# Minibinder design against an OmpA-like domain

The target was an OmpA-like domain-containing protein from Alphaproteobacteria, and the sequence used may represent a single domain of it. The site posed a problem of mixed chemistry. Along a helix and the neighboring strand and loops, polar amides and charged groups lay among small aliphatic side chains and a few aromatic rings. A binder had to cover the nonpolar patches while giving partners to the polar groups that it cut off from water.

Target sequence: MCSSLNQEFVVYFEWDRADLTSQAAAVIDQAVANINGEAGCAPNTVSIAGHTDTSGASAYNQRLSQRRADIVASALASRGIDSSIITEEAKGETDLAKATRDGGGEPLNRRSEVVITVQ

Starting binder, 66 residues: QNLAILIINIRLYRQFLKDNKDDEDEEDEADEGLSEEERERRRKDRRAMKEIAGEQMLQQIKNFLQ

Predicted starting complex, target first:
């Protein structure tokens, strides 16, 4: 079944940055190797959701979350994933992985969540 | 096929471990001008991110072995 090649992973970012770290690149490289694991199977959909923590203005965080989704989409495209199957969502600070009560920084919230289906 | 992909997963993980062996070698120009408190916070964040990435990569290898 091609769906056994489906990938779900998270790319994390430093505070106020949307740069692809070497750690994130390694996770992406592994995911790409896995989705290419069977001849006759190919990636079908890619969903990327960018997020921030609550340290910053909402409008700024919205734009930052878009940049975080963009860098992951670009990294996948450069590794052979067709851009036409990539859907991006910029969530800003509206969907926290770890709850915080104020404008505090939280590395677990500074992320892009990636889901790749293979058919 | 499956063995080849497992070997690639292991190779990528081993390279990741080599690249992330030293906690102090990841600072860049963005750290210039920061207070020592801010630099220490960034170092802790970087260590946490390395650990999480490693756990994700190790989980992929475990998936092949189950």
């Amino acid at each position: 079944m091609c769906s056994s090649l489906n990938q779900e992973f998270v790319v994390y970012f430093e505070w106020d940055r949307a740069d692809l770290t070497s750690q994130a690149a390694a996770v992406i490289d592994q995911a790409v190797a896995n989705i290419n694991g069977e001849a006759g199977c190919a990636p079908n959909t890619v969903s990327i959701a960018g997020h921030t923590d609550t340290s910053g203005a909402s409008a700024y965080n919205q734009r930052l979350s878009q940049r975080r989704a963009d860098i992951v989409a670009s990294a996948l495209a450069s590794r052979g994933i067709d851009s036409s199957i990539i859907t991006e969502e910029a969530k800003g600070e509206t969907d926290l992985a770890k709850a915080t009560r104020d404008g505090g920084g939280e590395p677990l919230n500074r992320r892009s969540e990636v889901v790749i289906t293979v058919q | 096929q499956n063995l080849a992909i497992l070997i690639i997963n292991i190779r990528l993980y081993r390279q990741f471990l080599k690249d992330n062996k030293d906690d102090e070698d990841e600072e860049d120009e963005a750290d210039e001008g920061l207070s020592e408190e801010e630099r220490e916070r960034r170092r802790k964040d970087r260590r946490a991110m390395k650990e999480i990435a490693g756990e994700q990569m190790l989980q992929q290898i475990k998936n092949f072995l189950q």

All structures and outcomes here were computed, and none was measured in an experiment. The starting binder faced the target mainly with its first and third helices. A script chose the mutations, always in the binder, and each variant was compared with the parent, meaning the best design up to that point.

Trial 1. With phenylalanine 16 mutated to histidine, the complex was predicted to be less stable. Phe16, in the first helix, had rested against the target's Gln23 and Ala26, whereas histidine reached only Gln23. The binder's Asn20 and Lys50 also lost their contacts with Gln23, and its Gln60 lost a hydrogen bond to the target's Gln7. The smaller, more polar ring was probably a poorer cover for the methyl group of Ala26.

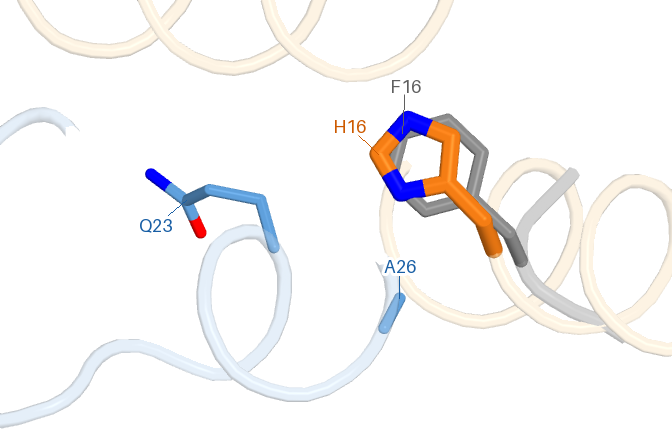
Phenylalanine 16 to histidine beside the target's Gln23 and Ala26, with the old side chain in gray, the new one in orange and target residues in blue. Throughout, dashed lines are the polar contacts of just the one model drawn; some don't hold up in repeat predictions, and the text doesn't count them.

Trial 2. When the binder took on glutamate 26 to aspartate, lysine 44 to arginine, alanine 53 to methionine and methionine 57 to leucine, the result was a predicted loss of binding. Positions 26 and 44 had no lasting contact with the target in either form. In the third helix, Leu57 kept the methionine's contacts with the target's Ala26, Val27 and Gln30. Ala53 had touched only the target's Gln23, while Met53 also reached Tyr12, Ala24 and Val27. The added contact may have amounted to crowding, but no single mutation could be blamed.

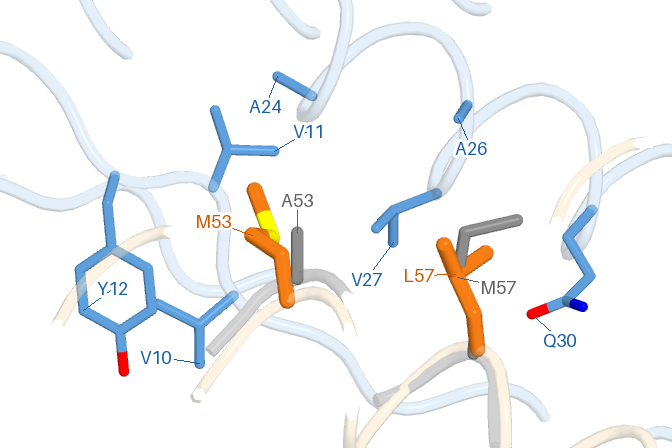
Methionine 57 to leucine and alanine 53 to methionine, with target residues including Tyr12, Ala24, Ala26, Val27 and Gln30.

Trial 3. Isoleucine 8 to lysine, phenylalanine 16 to tyrosine, glutamate 55 to aspartate and methionine 57 to leucine were modeled together and appeared to impair binding severely. The variant could not be placed reliably on the target, so its contacts were unknown. In the parent, Ile8 had only grazed the target's Ala33, and Glu55 had no regular partner. Phe16 and Met57 had both lain against the target's Ala26, which made them the likelier sources of trouble.

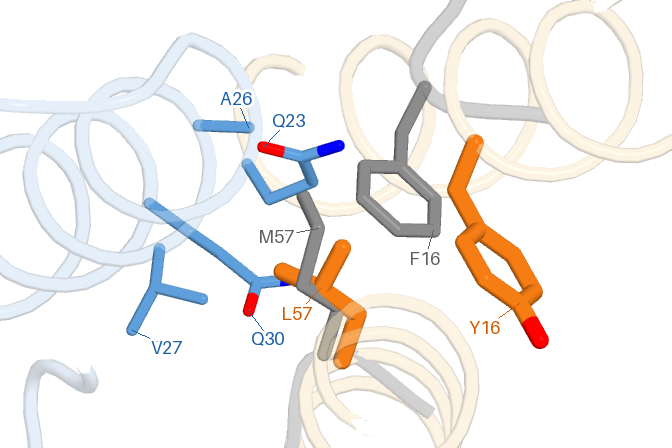
Methionine 57 to leucine and phenylalanine 16 to tyrosine, with the variant laid onto the parent's pose near the target's Gln23, Ala26, Val27 and Gln30.

Trial 4. When lysine 50 to arginine, glutamine 56 to asparagine, methionine 57 to histidine and glutamine 60 to leucine were applied, predicted binding went down sharply. No dependable arrangement of the complex emerged. Lys50 had touched the target's Gln23, Gln56 had hydrogen-bonded to the backbone of its Val10, and Gln60 to its Gln7 and Asn34. Asparagine has a shorter reach than glutamine, leucine cannot form side-chain hydrogen bonds, and histidine put a polar ring where Met57 had covered nonpolar surface. Any of these could have contributed.

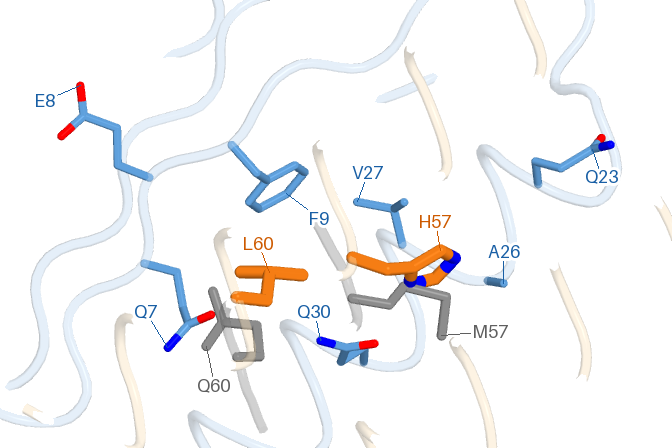
Glutamine 60 to leucine and methionine 57 to histidine, with target residues including Gln7, Phe9, Ala26, Val27 and Gln30.

Trial 5. For leucine 12 to alanine, predicted binding suffered greatly. Leu12, in the first helix, had lain against the target's Asp29 and Gln30, and without it the binder had no well-defined position. Even polar side chains have methylene groups that a leucine can cover. Alanine was probably too short to do so, and it may also have given less support to the binder's own fold.

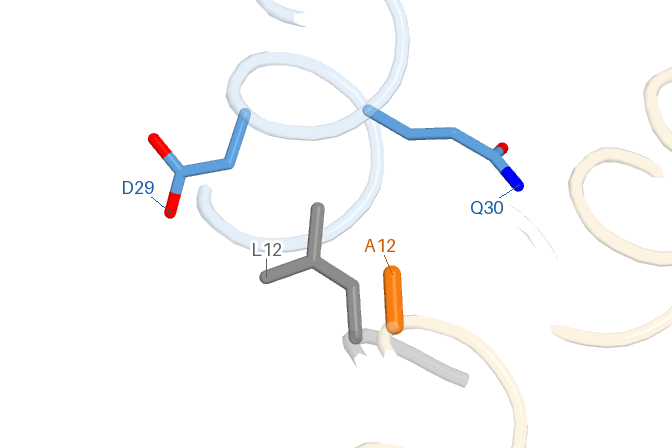
Leucine 12 to alanine beside the target's Asp29 and Gln30.

Trial 6. Once the binder acquired methionine 49 to lysine, the modeled complex was far less stable. Met49, in the third helix, had spread across the target's Tyr12, Phe13 and Glu14; the variant gave no trustworthy binding geometry. Lysine is similarly long and flexible, but its charged tip is costly to remove from water. This partly aromatic patch seemed to need a nonpolar partner, despite the nearby glutamate.

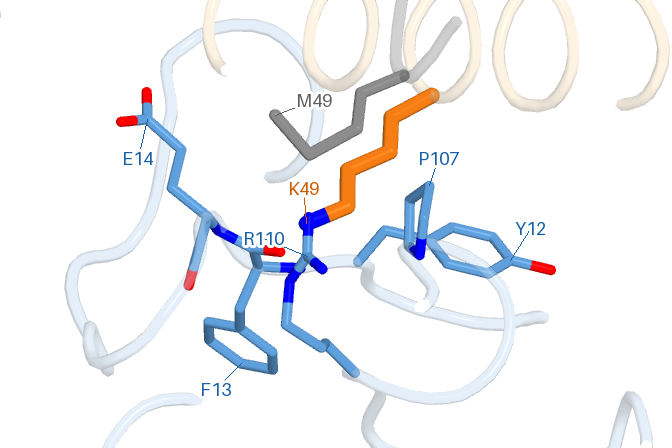
Methionine 49 to lysine, with the variant laid onto the parent's pose near the target's Tyr12, Phe13, Glu14, Pro107 and Arg110.

Trial 7. Asparagine 9 to aspartate, phenylalanine 16 to tyrosine, glutamate 26 to glutamine and lysine 50 to tyrosine together brought a large predicted loss of binding. The binder's placement became uncertain. Asn9, in the first helix, had hydrogen-bonded to the target's Gln30 and Asn34. Aspartate has nearly the same shape, but it carries a charge and cannot donate a hydrogen bond. That was one plausible cause, although the two tyrosines also altered positions that had touched the target's Gln23. Glu26 had been out of contact.

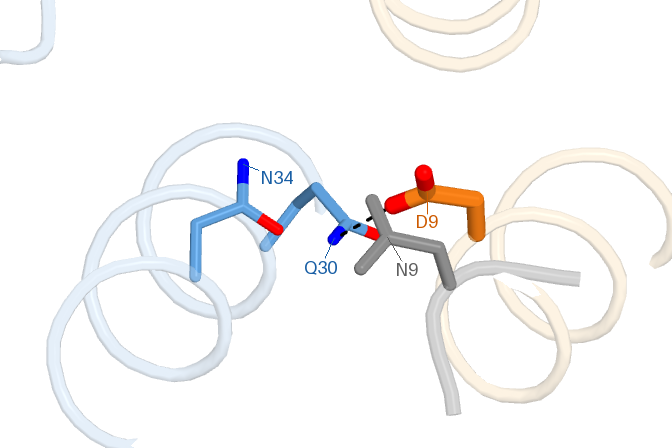
Asparagine 9 to aspartate beside the target's Gln30 and Asn34.

Trial 8. Methionine 57 to isoleucine was modeled alone and appeared to impair binding. Met57 had covered the target's Ala26, Val27 and Gln30, and its backbone had hydrogen-bonded to Gln30. The isoleucine variant could not be positioned with any certainty. Since both residues are hydrophobic, shape was the likely issue: isoleucine branches next to the backbone, whereas methionine can bend along a surface.

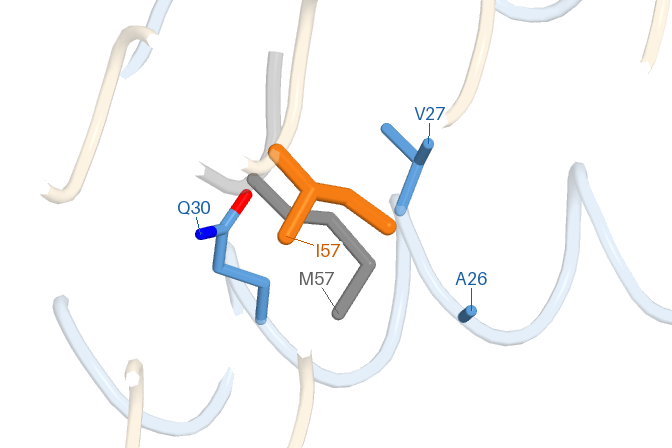
Methionine 57 to isoleucine beside the target's Ala26, Val27 and Gln30.

Trial 9. With isoleucine 8 to lysine, tyrosine 13 to phenylalanine, phenylalanine 16 to tyrosine and alanine 53 to leucine applied, computed binding went down. The binder shifted on the target. Lys8 formed a salt bridge with the target's Asp29, Phe13 brushed its Gln23, and Leu53 stayed against Gln23. Tyr16 hydrogen-bonded to the target's Glu14 in place of the old ring contacts with Gln23 and Ala26. The binder's Ile5, Leu12 and Ala48 found new contacts, but Ile5 left the target's Gly37 and Asn9 lost its hydrogen bond to the target's Asn34. The new polar pairs apparently did not make up for the disturbed fit.

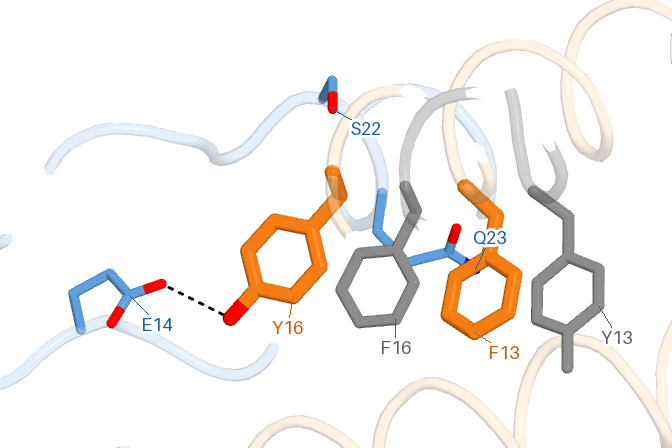
Phenylalanine 16 to tyrosine and tyrosine 13 to phenylalanine, with the old binder laid onto the new pose near the target's Glu14, Ser22 and Gln23.

Trial 10. In the case of glutamine 60 to asparagine, predicted binding suffered. Gln60, late in the third helix, had linked the target's Gln7 on the strand to its Asn34 on the helix through hydrogen bonds. Asn60 gave up both and bonded instead to the target's Gln30, which the glutamine had already touched. The amide was retained, so the shorter reach was the probable cause.

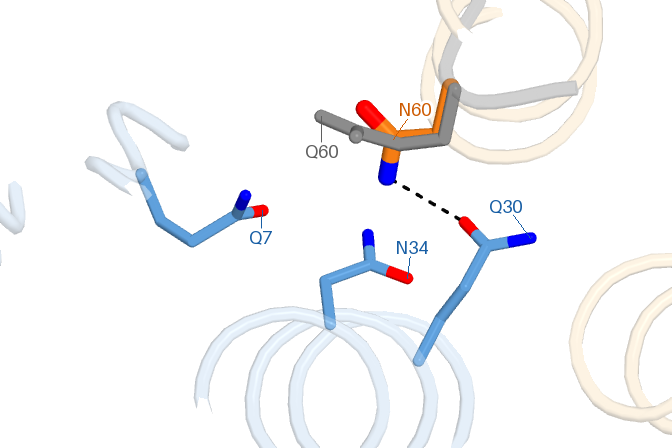
Glutamine 60 to asparagine among the target's Gln7, Gln30 and Asn34.

Trial 11. With isoleucine 5 mutated to leucine, the complex was predicted to be more stable. Ile5, early in the first helix, had touched the target's Asn34 and Gly37, while leucine touched only Gly37, so the contacts did not explain the gain. Leucine branches farther from the backbone and generally suits a helix better, which may have helped. This variant became the parent.

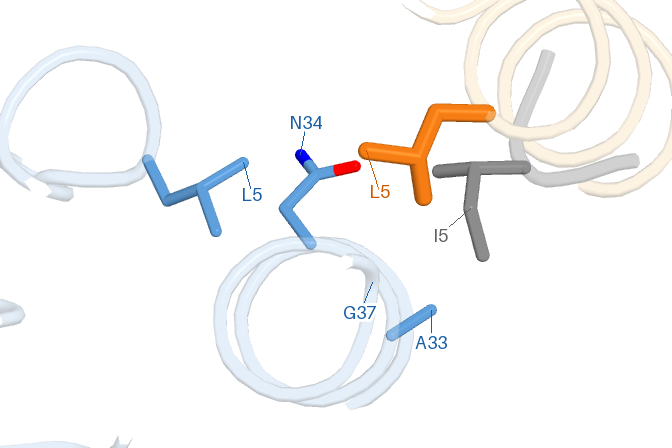
Isoleucine 5 to leucine near the target's Leu5, Ala33, Asn34 and Gly37.

Trial 12. When the binder took on asparagine 9 to histidine, the result was a large predicted loss of binding. The hydrogen bonds from Asn9 to the target's Gln30 and Asn34 had no identifiable replacement, because the variant found no convincing position. Histidine can both donate and accept, but its ring is bulkier and holds those groups at different angles. Together with the aspartate variant of trial 7, this suggested a need for a small, neutral amide.

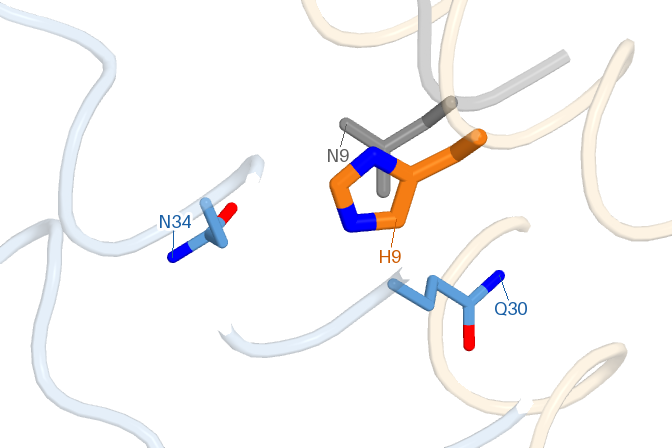
Asparagine 9 to histidine beside the target's Gln30 and Asn34.

Trial 13. Alanine 48 to leucine was modeled next and appeared to enhance binding. Ala48, in the third helix, had made no persistent contact, whereas leucine reached the target's Pro107 and Leu108. The binder's Asp45 also settled against Pro107, as it had in the starting design. The larger side chain probably buried nonpolar surface that alanine had left open. This mutation joined Leu5 in the parent.

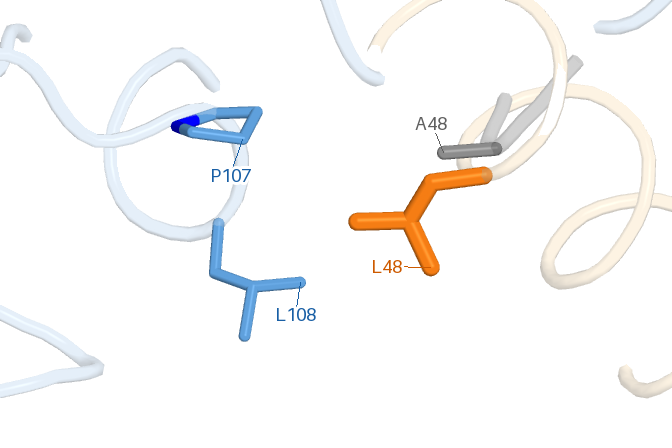
Alanine 48 to leucine beside the target's Pro107 and Leu108.

Trial 14. When alanine 4 to lysine was applied, predicted binding stayed about flat. Neither side chain engaged the target, although the position was next to the binder's Leu5. The new charge presumably remained in water. The mutation was not kept.

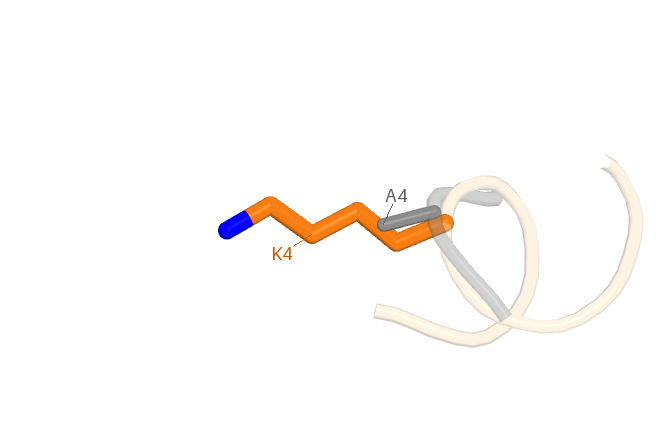
Alanine 4 to lysine, with no target residue close enough to be drawn.

Trial 15. For asparagine 2 to serine, leucine 5 to valine, alanine 53 to lysine and methionine 57 to leucine, predicted binding suffered heavily. No reliable complex was obtained. Asn2 had only skimmed the target's Glu38, but the other positions lay squarely in the interface. Valine restored branching next to the backbone opposite the target's Gly37, lysine put length and charge beside its Gln23, and leucine reshaped the contact around its Ala26. Their separate effects could not be resolved.

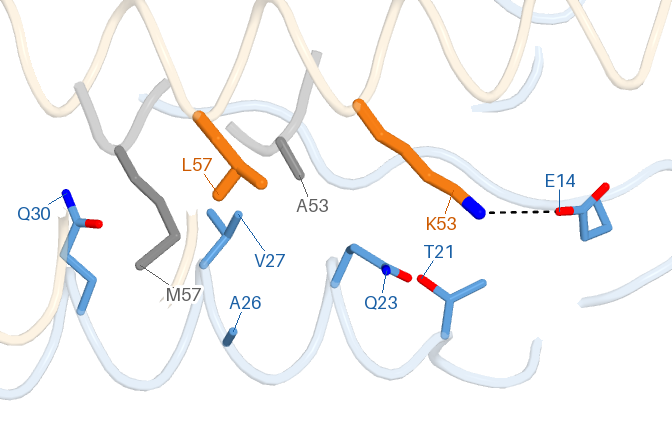
Methionine 57 to leucine and alanine 53 to lysine, with target residues including Glu14, Gln23, Ala26, Val27 and Gln30.

Trial 16. After the binder acquired glutamate 24 to aspartate, the modeled complex was about as stable as before. This loop position stayed clear of the target with either residue, and the mutation shortened the side chain without changing its charge. The parent was retained.

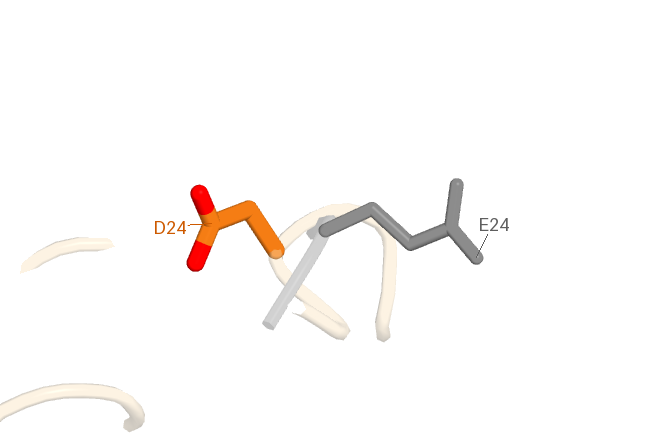
Glutamate 24 to aspartate, with no target residue near enough to show.

Trial 17. Mutating alanine 53 to glutamine produced a large predicted loss of binding. Glutamine kept the alanine's contact with the target's Gln23 and extended to its Tyr12 and Val27, while the binder's Asn20 also came against Gln23. The new amide thus met largely nonpolar surface with no evident hydrogen-bond partner. Methionine, leucine and lysine here had also appeared in poorer variants, though never alone, so limited room was the simplest shared explanation.

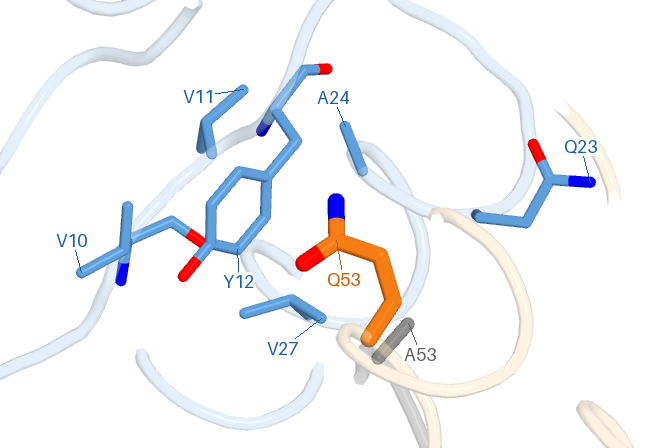
Alanine 53 to glutamine, with target residues including Tyr12, Gln23, Ala24 and Val27.

Trial 18. Aspartate 28 to asparagine, when modeled, appeared to leave binding essentially unaffected. Asp28, in the second helix, had made only glancing contact with the target's Arg17, and Asn28 was equally marginal near its Glu14. The negative charge seemed to contribute little at this edge, and the parent stayed the same.

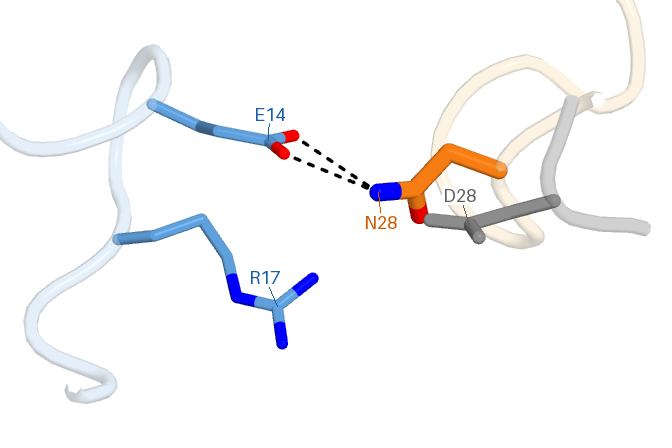
Aspartate 28 to asparagine near the target's Glu14 and Arg17.

Trial 19. When lysine 21 to proline, glutamate 27 to aspartate, aspartate 28 to isoleucine and glutamate 51 to lysine were applied, predicted binding went up. None of the new side chains held a contact with the target. However, the binder's Asn20 now nestled against the target's Ser22 and hydrogen-bonded both to it and to the backbone of Gln23. The binder's Arg46 lost close packing with the target's Glu14 but kept the salt bridge, and Met57 drew away from the target's Val27. Proline may have stiffened the loop beside Asn20, though no mutation could be credited individually. All four were kept.

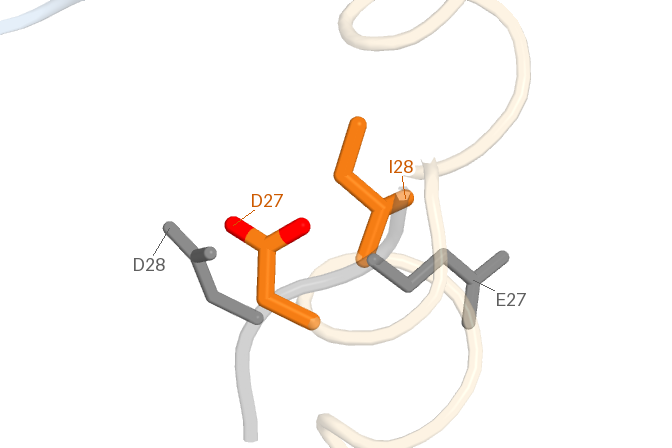
Aspartate 28 to isoleucine and glutamate 27 to aspartate, with the old binder laid onto the new pose and no target residue close enough to be drawn.

The variant from trial 19 was the best design overall. It combined Leu5, Pro21, Asp27, Ile28, Leu48 and Lys51, had a confidently modeled interface, and was predicted to bind far better than the starting design.

Final binder: QNLALLIINIRLYRQFLKDNPDDEDEDIEADEGLSEEERERRRKDRRLMKKIAGEQMLQQIKNFLQ

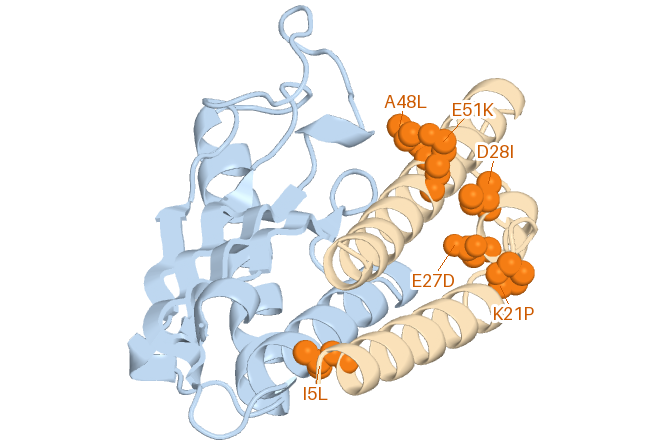
The whole final complex, with the target in pale blue, the binder in pale orange and the side chains that differ from the start as orange spheres.

Against this target, the predictions favored neutral amides of the right length opposite the target's own amides. These were the binder's Asn9, facing Gln30 and Asn34, and its Gln60, spanning Gln7 and Asn34. The binder's Gln56 and Asn20 added hydrogen bonds to the target's backbone, and its Asp45 and Arg46 paired with the target's Arg110 and Glu14, although none of these four was tested alone.

Around that polar network, the predictions favored nonpolar side chains of particular shapes. The first helix used Leu5 at the target's Gly37, Leu12 at its Gln30 and Phe16 over its Gln23 and Ala26. The third used Leu48 near the target's Pro107 and Leu108, Met49 across its Tyr12 to Glu14, a small Ala53 beside its Gln23 and a flexible Met57 over its Ala26 and Gln30. The changes to avoid, on these predictions, were charge at binder position 49, bulk at 53, a more polar ring at 16, branching near the backbone at 57, loss of the amide at 9, and shortening at 12 or 60.